User: How does a small helical binder hold on to a patch of strands and loops where nonpolar side chains lie among charges of both signs? The target is a bacterial MaoC-like domain-containing protein, and the minibinder has 88 residues.

Target sequence: MRYFEDIAVGDRFTSGPLTVEATEIVAFAERFDPQPFHLDAEAAKDTLFRGLAASGWHTAGLTMRMIVGSDARLAGGYIGMGVDEIGWPRPTRPGDVLRIEMEVLEARRSTKRPGQGVLRVKTTTFNQKDEVVQTMTANLLAPGRPA

Starting binder: SVEEFREALEDTREALRAAHEAGDKEGIDRRMFGLAALVNKLESKELKAEFRARVQAAAALDSDAKARAYAQLLDDIERAYQEQERRR

Structure prediction before any mutation:
């Protein structure tokens, strides 16, 4: 568990493994992104995905799960102030085993709220072949140590 | 499929060999993800649990010993997969 004072620009964190389950791909898609290529492997064959793939938003949720489980876990929880960029350069497939790499790009203390700071963090999600399935750059609230 | 398994196996095997020859400690560490993906293709819950425990134990070794243990695990997983497919 880390406070703002424990984090420096250039710090790196990793997390994983996390197995992507076909049943979870379908369950997520049924609720949140019910497109044929996220629901049915046969229907997906004739699409740009060429097979069943997780919704990009599902991959983002899996990434968040890995962030929360990492050594970068913030005191007071992981409080996002916004996402500058998110991208899905490759599909996430059933049976993939994911990992993440996080890098702190910026760290600045809040002038309006002196007991806390803001971090800008890049998180890259890889499959088992070291291929990137998601990039994300987010701004995070980081509490300072209690006095 | 058998073809998907063989491709994933060879990808992991080659990536491990290359990382070991280059002294790339982080590259060796990352091969656990390829091993995990291969174990996921086995059907036996008991074999999967056994292999997962062996991968975790190997991950704690120093890099040279880890690379050798991962190579042995790849061979053992391949044999388990071949036996599984023979019984289909």
């Amino acid at each position: 568990m880390r406070y703002f004072e424990d984090i420096a620009v250039g710090d790196r964190f990793t997390s994983g493994p996390l197995t992507v389950e076909a049943t979870e791909i379908v369950a997520f898609a049924e609720r949140f992104d019910p497109q044929p290529f996220h629901l049915d492997a046969e229907a997906a064959k004739d699409t740009l995905f060429r097979g069943l793939a997780a919704s990009g938003w599902h991959t983002a949720g899996l990434t968040m799960r890995m962030i929360v489980g990492s050594d970068a876990r913030l005191a007071g929880g992981y409080i996002g102030m916004g996402v500058d960029e998110i991208g899905w350069p490759r599909p996430t497939r059933p049976g993939d085993v994911l990992r993440i790499e996080m890098e702190v790009l910026e760290a600045r203390r809040s002038t309006k709220r002196p007991g806390q700071g803001v971090l800008r963090v890049k998180t890259t999600t890889f499959n088992q072949k070291d291929e990137v399935v998601q990039t994300m750059t987010a701004n995070l609230l980081a509490p300072g140590r209690p006095a | 499929s058998v073809e998907e398994f063989r491709e994933a196996l060879e990808d992991t095997r080659e990536a491990l060999r290359a990382a070991h020859e280059a002294g790339d400690k982080e590259g060796i560490d990352r091969r656990m993800f390829g091993l995990a993906a291969l174990v996921n293709k086995l059907e036996s819950k008991e074999l999967k649990a056994e292999f997962r425990a062996r991968v975790q134990a190997a991950a704690a070794l120093d890099s040279d010993a880890k690379a050798r243990a991962y190579a042995q695990l790849l061979d053992d997983i391949e044999r388990a997969y071949q036996e599984q497919e023979r019984r289909r």

Expert: It has to fit the surface while compensating any polar groups it takes away from water. Every structure and binding effect discussed here is computed, and none is measured. Each candidate is compared with the reference, meaning the best design so far, which at first is the starting binder.

User: Binder Met32, in helix 2, only grazes target Pro17. Give me a call on M32G: keep, cut, or indifferent?

Expert: Cut; predicted binding worsens, and the candidate has no reliable placement on the target. With so little contact to lose, the cost may come from glycine loosening the helix.

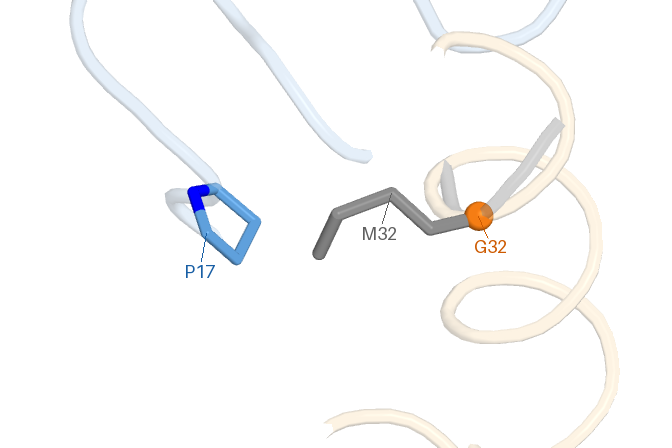
M32G beside target Pro17, with the old side chain in gray, the new one in orange and target residues in blue. These views use one predicted model apiece and draw its polar contacts as dashes; a bond that most other predictions lack is treated as absent in the text.

User: Binder Phe33, also in helix 2, rests against target Pro17, Val97, Arg99 and Gln128. In which direction does F33R push binding?

Expert: Steeply downward in the prediction, with no dependable bound arrangement. Arginine probably fails to replace the ring's nonpolar packing, and it brings a positive charge toward target Arg99.

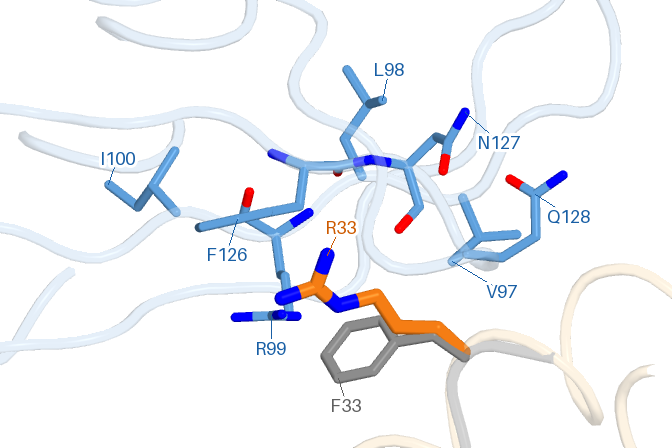
F33R overlaid on the reference pose, with target residues including Val97, Arg99 and Gln128.

User: Binder Ala15, in helix 1, makes no consistent contact with the target. Up, down, or flat: binding after A15K?

Expert: Up, as modelled, so this candidate becomes the reference. Lys15 donates a hydrogen bond to the backbone of target Lys129. Its length apparently lets it reach a loop that alanine cannot.

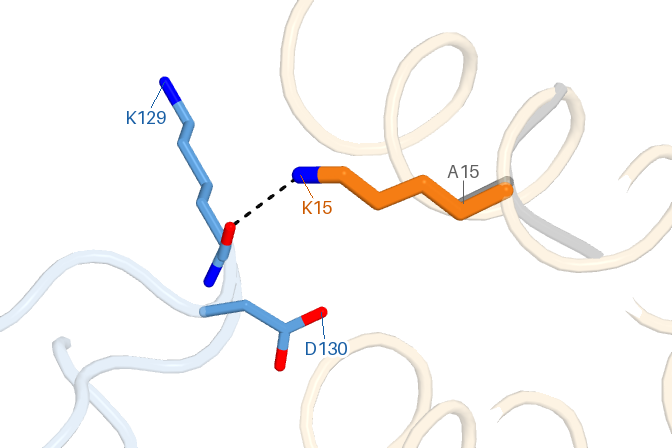
A15K with target Lys129 and Asp130.

User: Binder Ala37, in helix 2, sits against target Gln128. Tag the A37V candidate as better, worse or a tie.

Expert: Worse, by a large predicted margin, and no convincing complex emerges. The space beside Gln128 may fit little more than a methyl group.

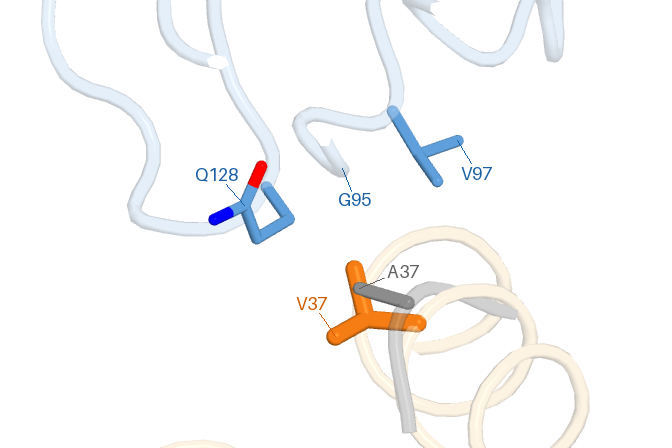
A37V with target Gly95, Val97 and Gln128.

User: In this reference, binder Met32 lies against target Pro17. If we introduce M32F, should we expect the binder to improve?

Expert: No, expect no meaningful change, so methionine stays. Phenylalanine touches the same proline. Either nonpolar side chain seems able to cover it, and both suit a helix better than glycine does.

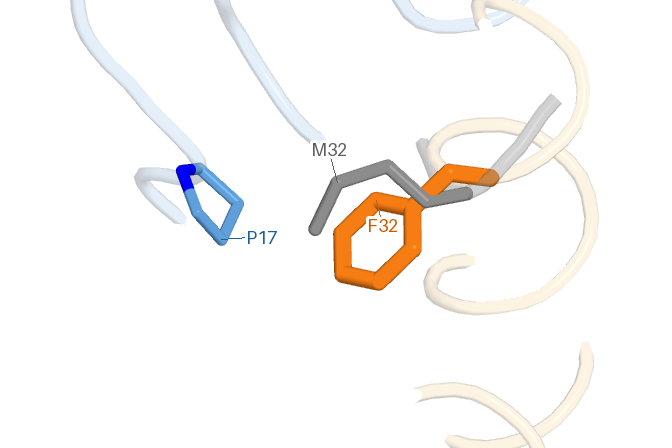
M32F with target Pro17.

User: Binder Asp11, in helix 1, touches target Lys129. Does D11E compromise recognition of the target?

Expert: Yes, predicted recognition suffers, and aspartate stays. Glu11 keeps the contact and even adds a salt bridge to Lys129, so the contacts do not explain the decline. An extra charge pair does not guarantee a better design.

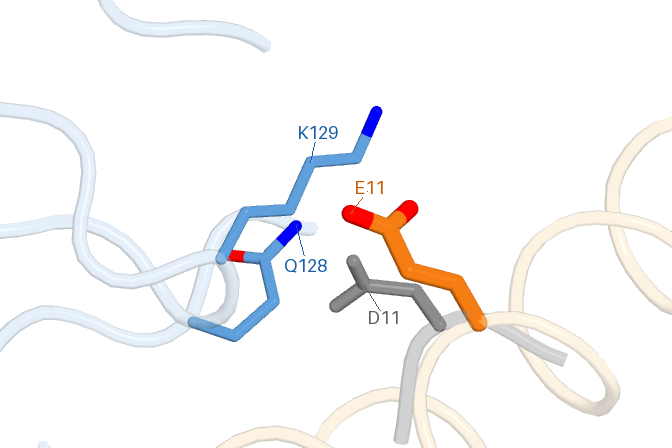
D11E with target Gln128 and Lys129.

User: Binder Arg30, in helix 2, forms a salt bridge with target Asp130 and leans on target Arg99 despite their like charges. Is R30Q a keep, a cut, or indifferent?

Expert: Cut; computed binding worsens greatly, and the binder's placement becomes uncertain. Glutamine removes the repulsion but also the salt bridge, which suggests that the attraction matters more.

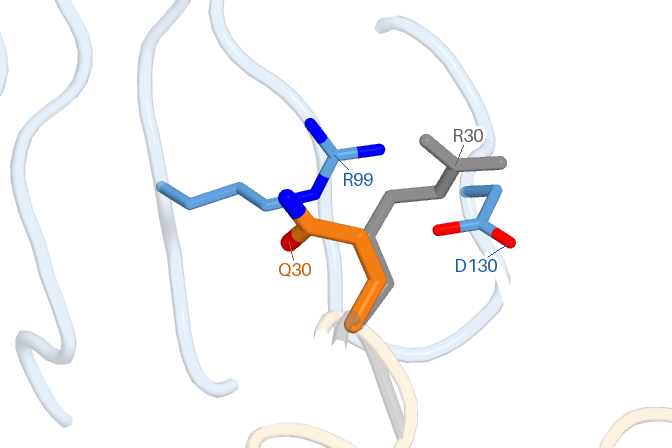
R30Q overlaid on the reference pose, with target Arg99 and Asp130.

User: Binder Lys15 has that hydrogen bond to the backbone of target Lys129. Which way does K15T move binding?

Expert: Downward, by prediction, so lysine is retained. Threonine, like the original alanine, makes no lasting target contact. It can form hydrogen bonds but is probably too short to make this one.

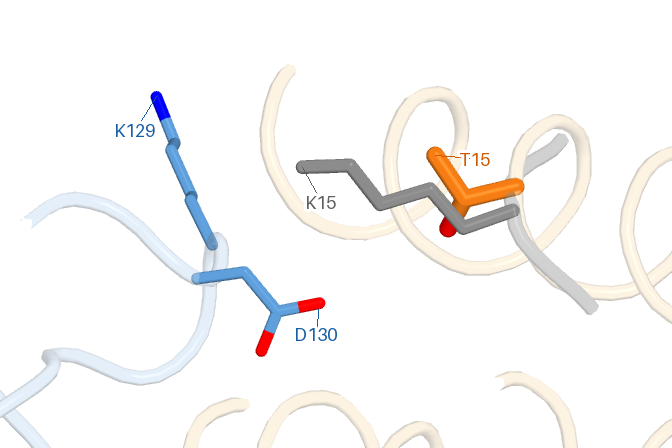
K15T with target Lys129 and Asp130.

User: Binder Phe33 now contacts target Gly16, Pro17, Val97, Leu98, Arg99 and Gln128. After F33I, is binding up, down, or flat?

Expert: Down, in the prediction. Isoleucine still meets target Pro17, Val97, Arg99 and Gln128, but misses Gly16 and Leu98. Binder Lys15 gains a salt bridge to target Asp130 without making up the difference. A smaller, branched hydrophobe seems to fill only part of the ring's place.

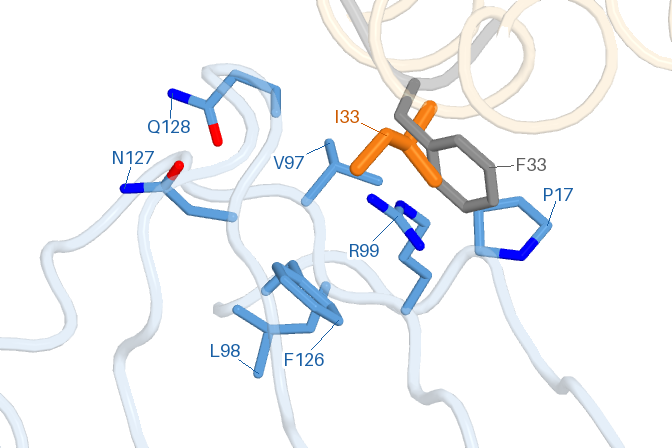
F33I with target residues including Pro17, Val97, Leu98, Arg99 and Gln128.

User: Binder Ala36, in helix 2, touches target Val97. Which tag fits A36L: better, worse, or tie?

Expert: Better, as computed, making A15K+A36L the reference. Leu36 spans target Pro17 and Val97, and binder Asn40 gains a hydrogen bond to the backbone of target Gly95. Covering more of this nonpolar patch is a likely reason, perhaps helped by the new bond.

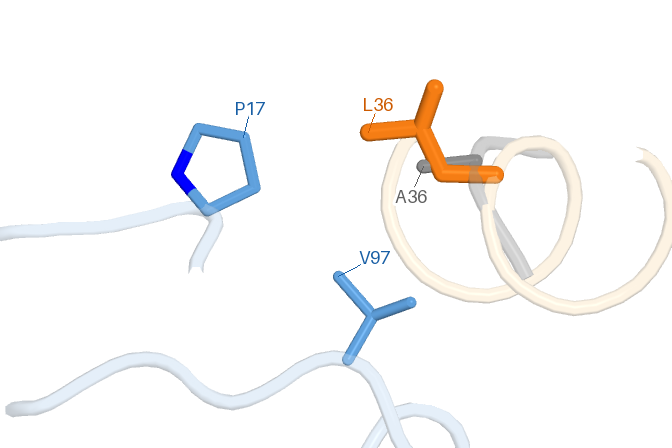
A36L with target Pro17 and Val97.

User: Binder Arg30 still lies against target Arg99, but now pairs with target Glu101. Should we expect an improvement from R30E?

Expert: No, expect a severe decline, with no trustworthy docking arrangement. Glutamate might seem a natural partner for Arg99, but target Glu101 and Asp130 are nearby and probably repel it.

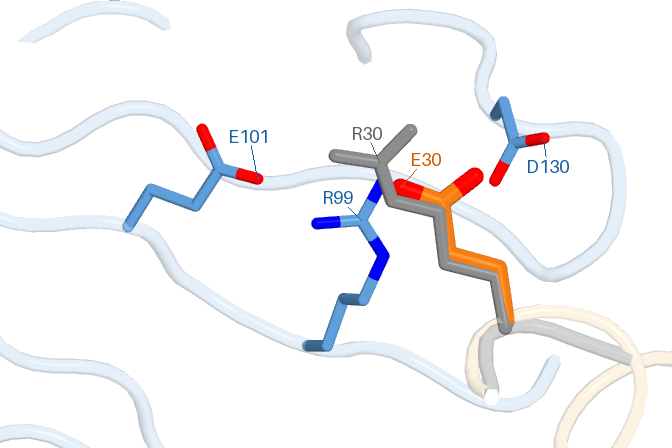
R30E overlaid on the reference pose, with target Arg99, Glu101 and Asp130.

User: Binder Leu36 covers target Pro17 and Val97. Does L36F compromise recognition?

Expert: Yes, modelled recognition is badly compromised, and the complex is poorly defined. Since leucine outperforms both alanine and phenylalanine, there appears to be a preferred size, which the rigid ring overshoots.

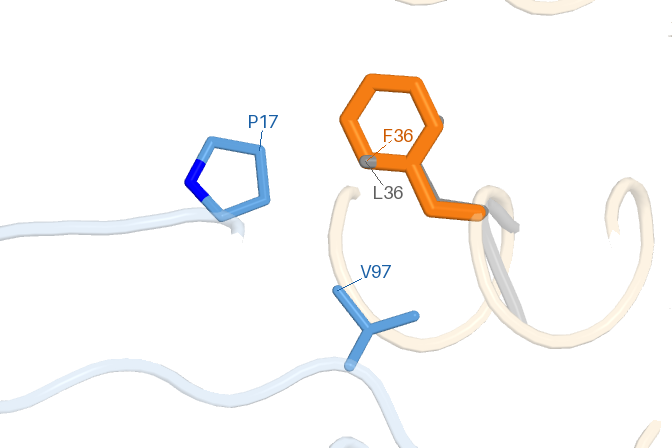
L36F overlaid on the reference pose, with target Pro17 and Val97.

User: Back to binder Arg30, with its contacts to target Arg99 and Glu101. What is the call on R30N: keep, cut, or indifferent?

Expert: Cut; predicted binding is far weaker, and the candidate finds no clear seat. Asparagine is short and neutral. Like glutamine and glutamate, it cannot form a salt bridge with the target's acids, which plausibly explains all three results.

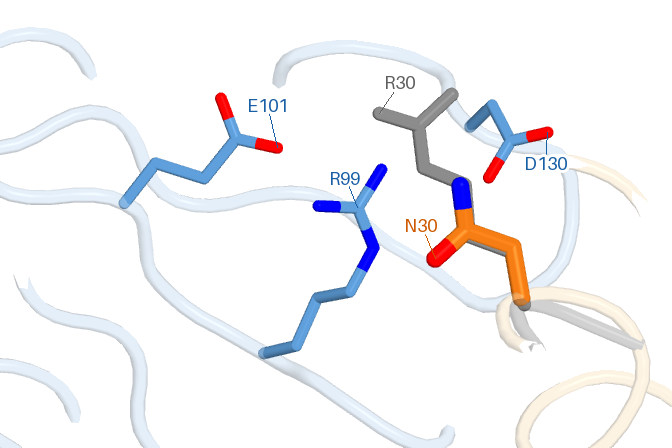
R30N overlaid on the reference pose, with target Arg99, Glu101 and Asp130.

User: With Leu36 in the binder, its Phe33 still touches target Gly16, Pro17, Val97, Leu98, Arg99 and Gln128. Where does F33R push binding in this background?

Expert: Sharply downward again, with no reliable complex predicted. The extra packing from binder Leu36 does not appear to compensate for swapping the ring for a charge.

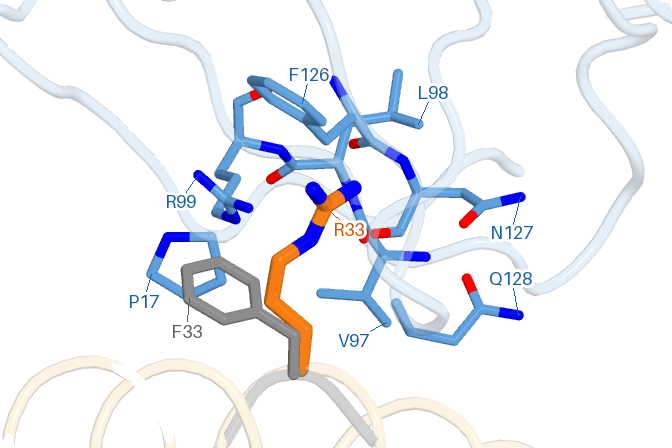
F33R overlaid on the reference pose, with target residues including Pro17, Val97, Arg99 and Gln128.

User: Binder Arg31, in helix 2, makes a salt bridge with target Asp130. Up, down, or flat for binding after R31P?

Expert: Far down, as modelled. Proline has no persistent target contact, although binder Lys15 picks up a salt bridge to Asp130. Losing the arginine's charge pair could be responsible, as could proline distorting the helix, and this candidate cannot separate the two.

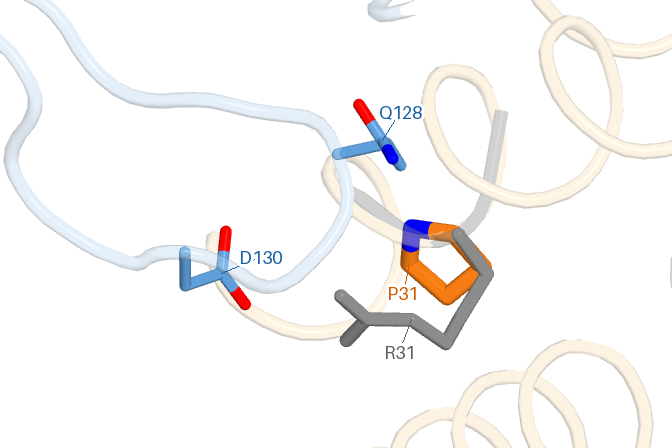
R31P with target Gln128 and Asp130.

User: R31N replaces that same binder arginine, the partner of target Asp130. Would you tag it better, worse, or tie?

Expert: Worse, and the predicted loss is large. Asn31 does not engage the target steadily, and binder Arg30 switches its salt bridge from target Glu101 to Asp130. Asparagine disturbs helices less than proline does, so the missing arginine is the likelier common cause.

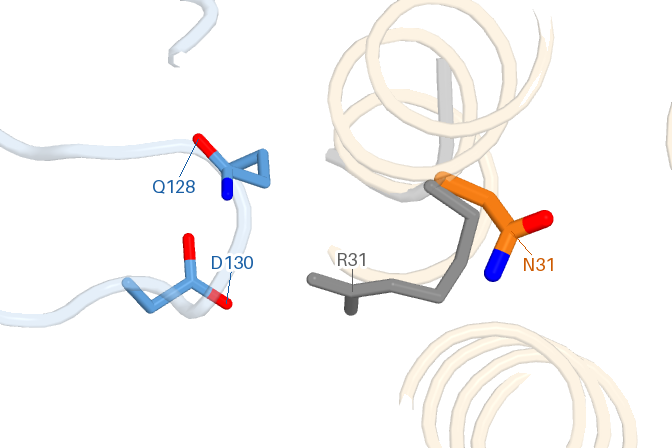
R31N with target Gln128 and Asp130.

User: Binder Ala8, in helix 1, has no regular contact with the target. If we introduce A8L, should the binder improve?

Expert: Yes, improvement is expected, and the mutation joins the reference. Leu8 nestles against target Gln128 and Lys129. Both have polar tips, but their hydrocarbon stems probably offer leucine a useful surface.

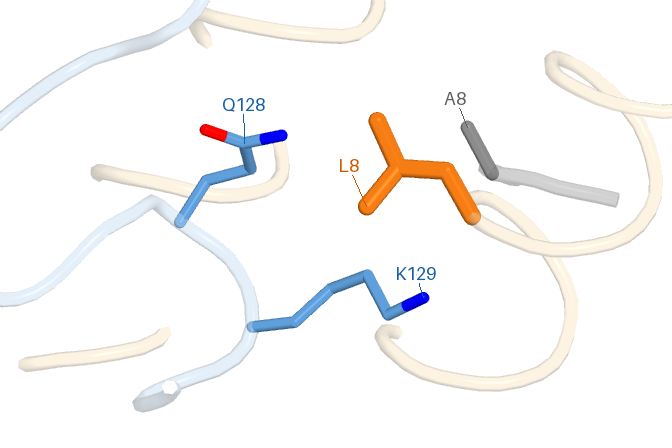
A8L with target Gln128 and Lys129.

User: With binder Leu8 against target Gln128 and Lys129, does L8R compromise recognition?

Expert: Yes, severely, according to the prediction. Arg8 instead makes a hydrogen bond to the backbone of target Pro94 and a salt bridge with target Asp96. These may not repay the lost packing and the cost of stripping water from charged groups.

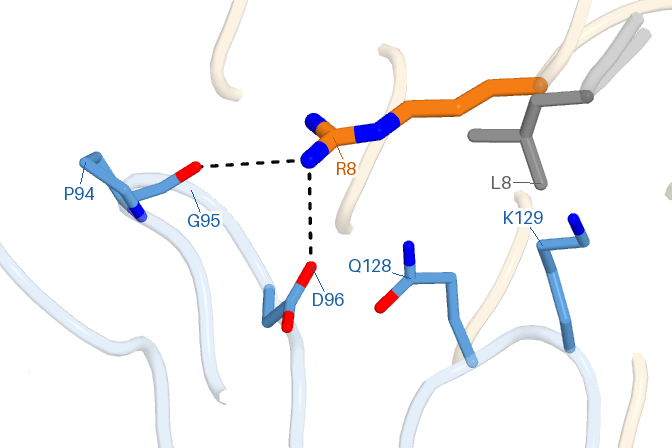
L8R with target Pro94, Gly95, Asp96, Gln128 and Lys129.

User: Binder Ala37 still sits against target Gln128. Keep, cut, or indifferent on A37L?

Expert: Cut; computed binding drops heavily, leaving no credible bound position. Leucine favors helices more than valine does, yet both fare badly, which points to crowding as the likely problem.

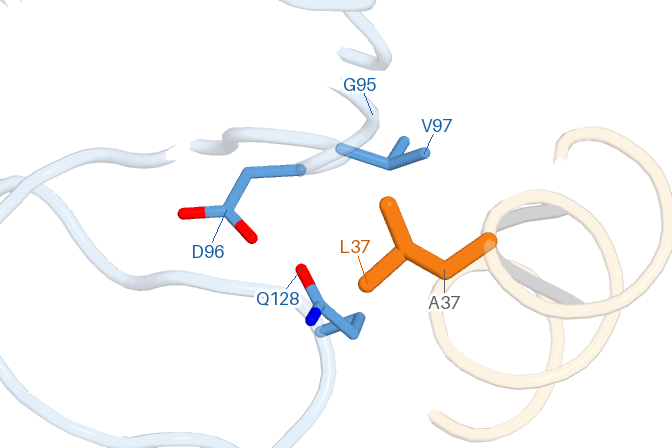
A37L overlaid on the reference pose, with target Gly95, Asp96, Val97 and Gln128.

User: Which design ranks highest overall?

Expert: The one carrying A8L+A15K+A36L. It is predicted to bind far better than the starting binder, and its interface is modelled with confidence.

Final sequence: SVEEFRELLEDTREKLRAAHEAGDKEGIDRRMFGLLALVNKLESKELKAEFRARVQAAAALDSDAKARAYAQLLDDIERAYQEQERRR

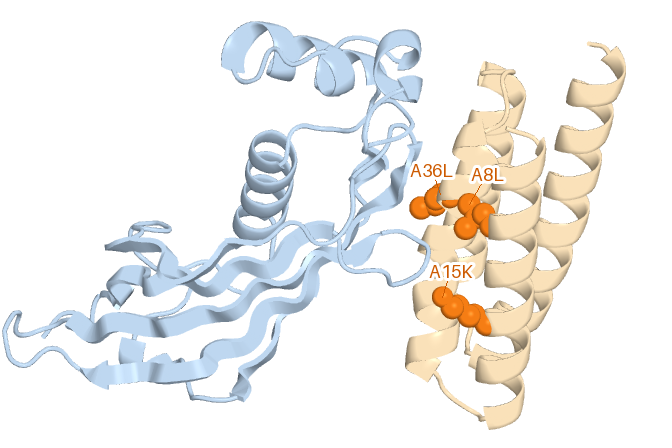
The whole final complex, with the target in pale blue, the binder in pale orange and the side chains changed by A8L+A15K+A36L as orange spheres.

User: What does this target want from a binder?

Expert: The predictions favor a closely fitted nonpolar center on helix 2. Binder Phe33 lays an aromatic ring across the surface around target Pro17 and Val97, binder Leu36 adds a medium-sized hydrophobe, and binder Ala37 stays small against target Gln128. Binder position 32 accepts methionine or phenylalanine.

Around that center, they favor long, positive side chains. Binder Arg30 pairs with target Glu101, binder Arg31 with target Asp130, and binder Lys15 reaches both that aspartate and the backbone of target Lys129. Binder Leu8 adds packing against the same loop. The final model also links binder Glu7 to target Lys129 and binder Asn40 to the backbone of target Gly95, though no mutation tests either position.

The predictions argue against more bulk at binder position 37, phenylalanine at 36, arginine at 8 or 33, isoleucine at 33, glycine at 32 and glutamate at 11. They also disfavor giving up the positive side chains at 15, 30 and 31, even where a like charge on the target sits close by.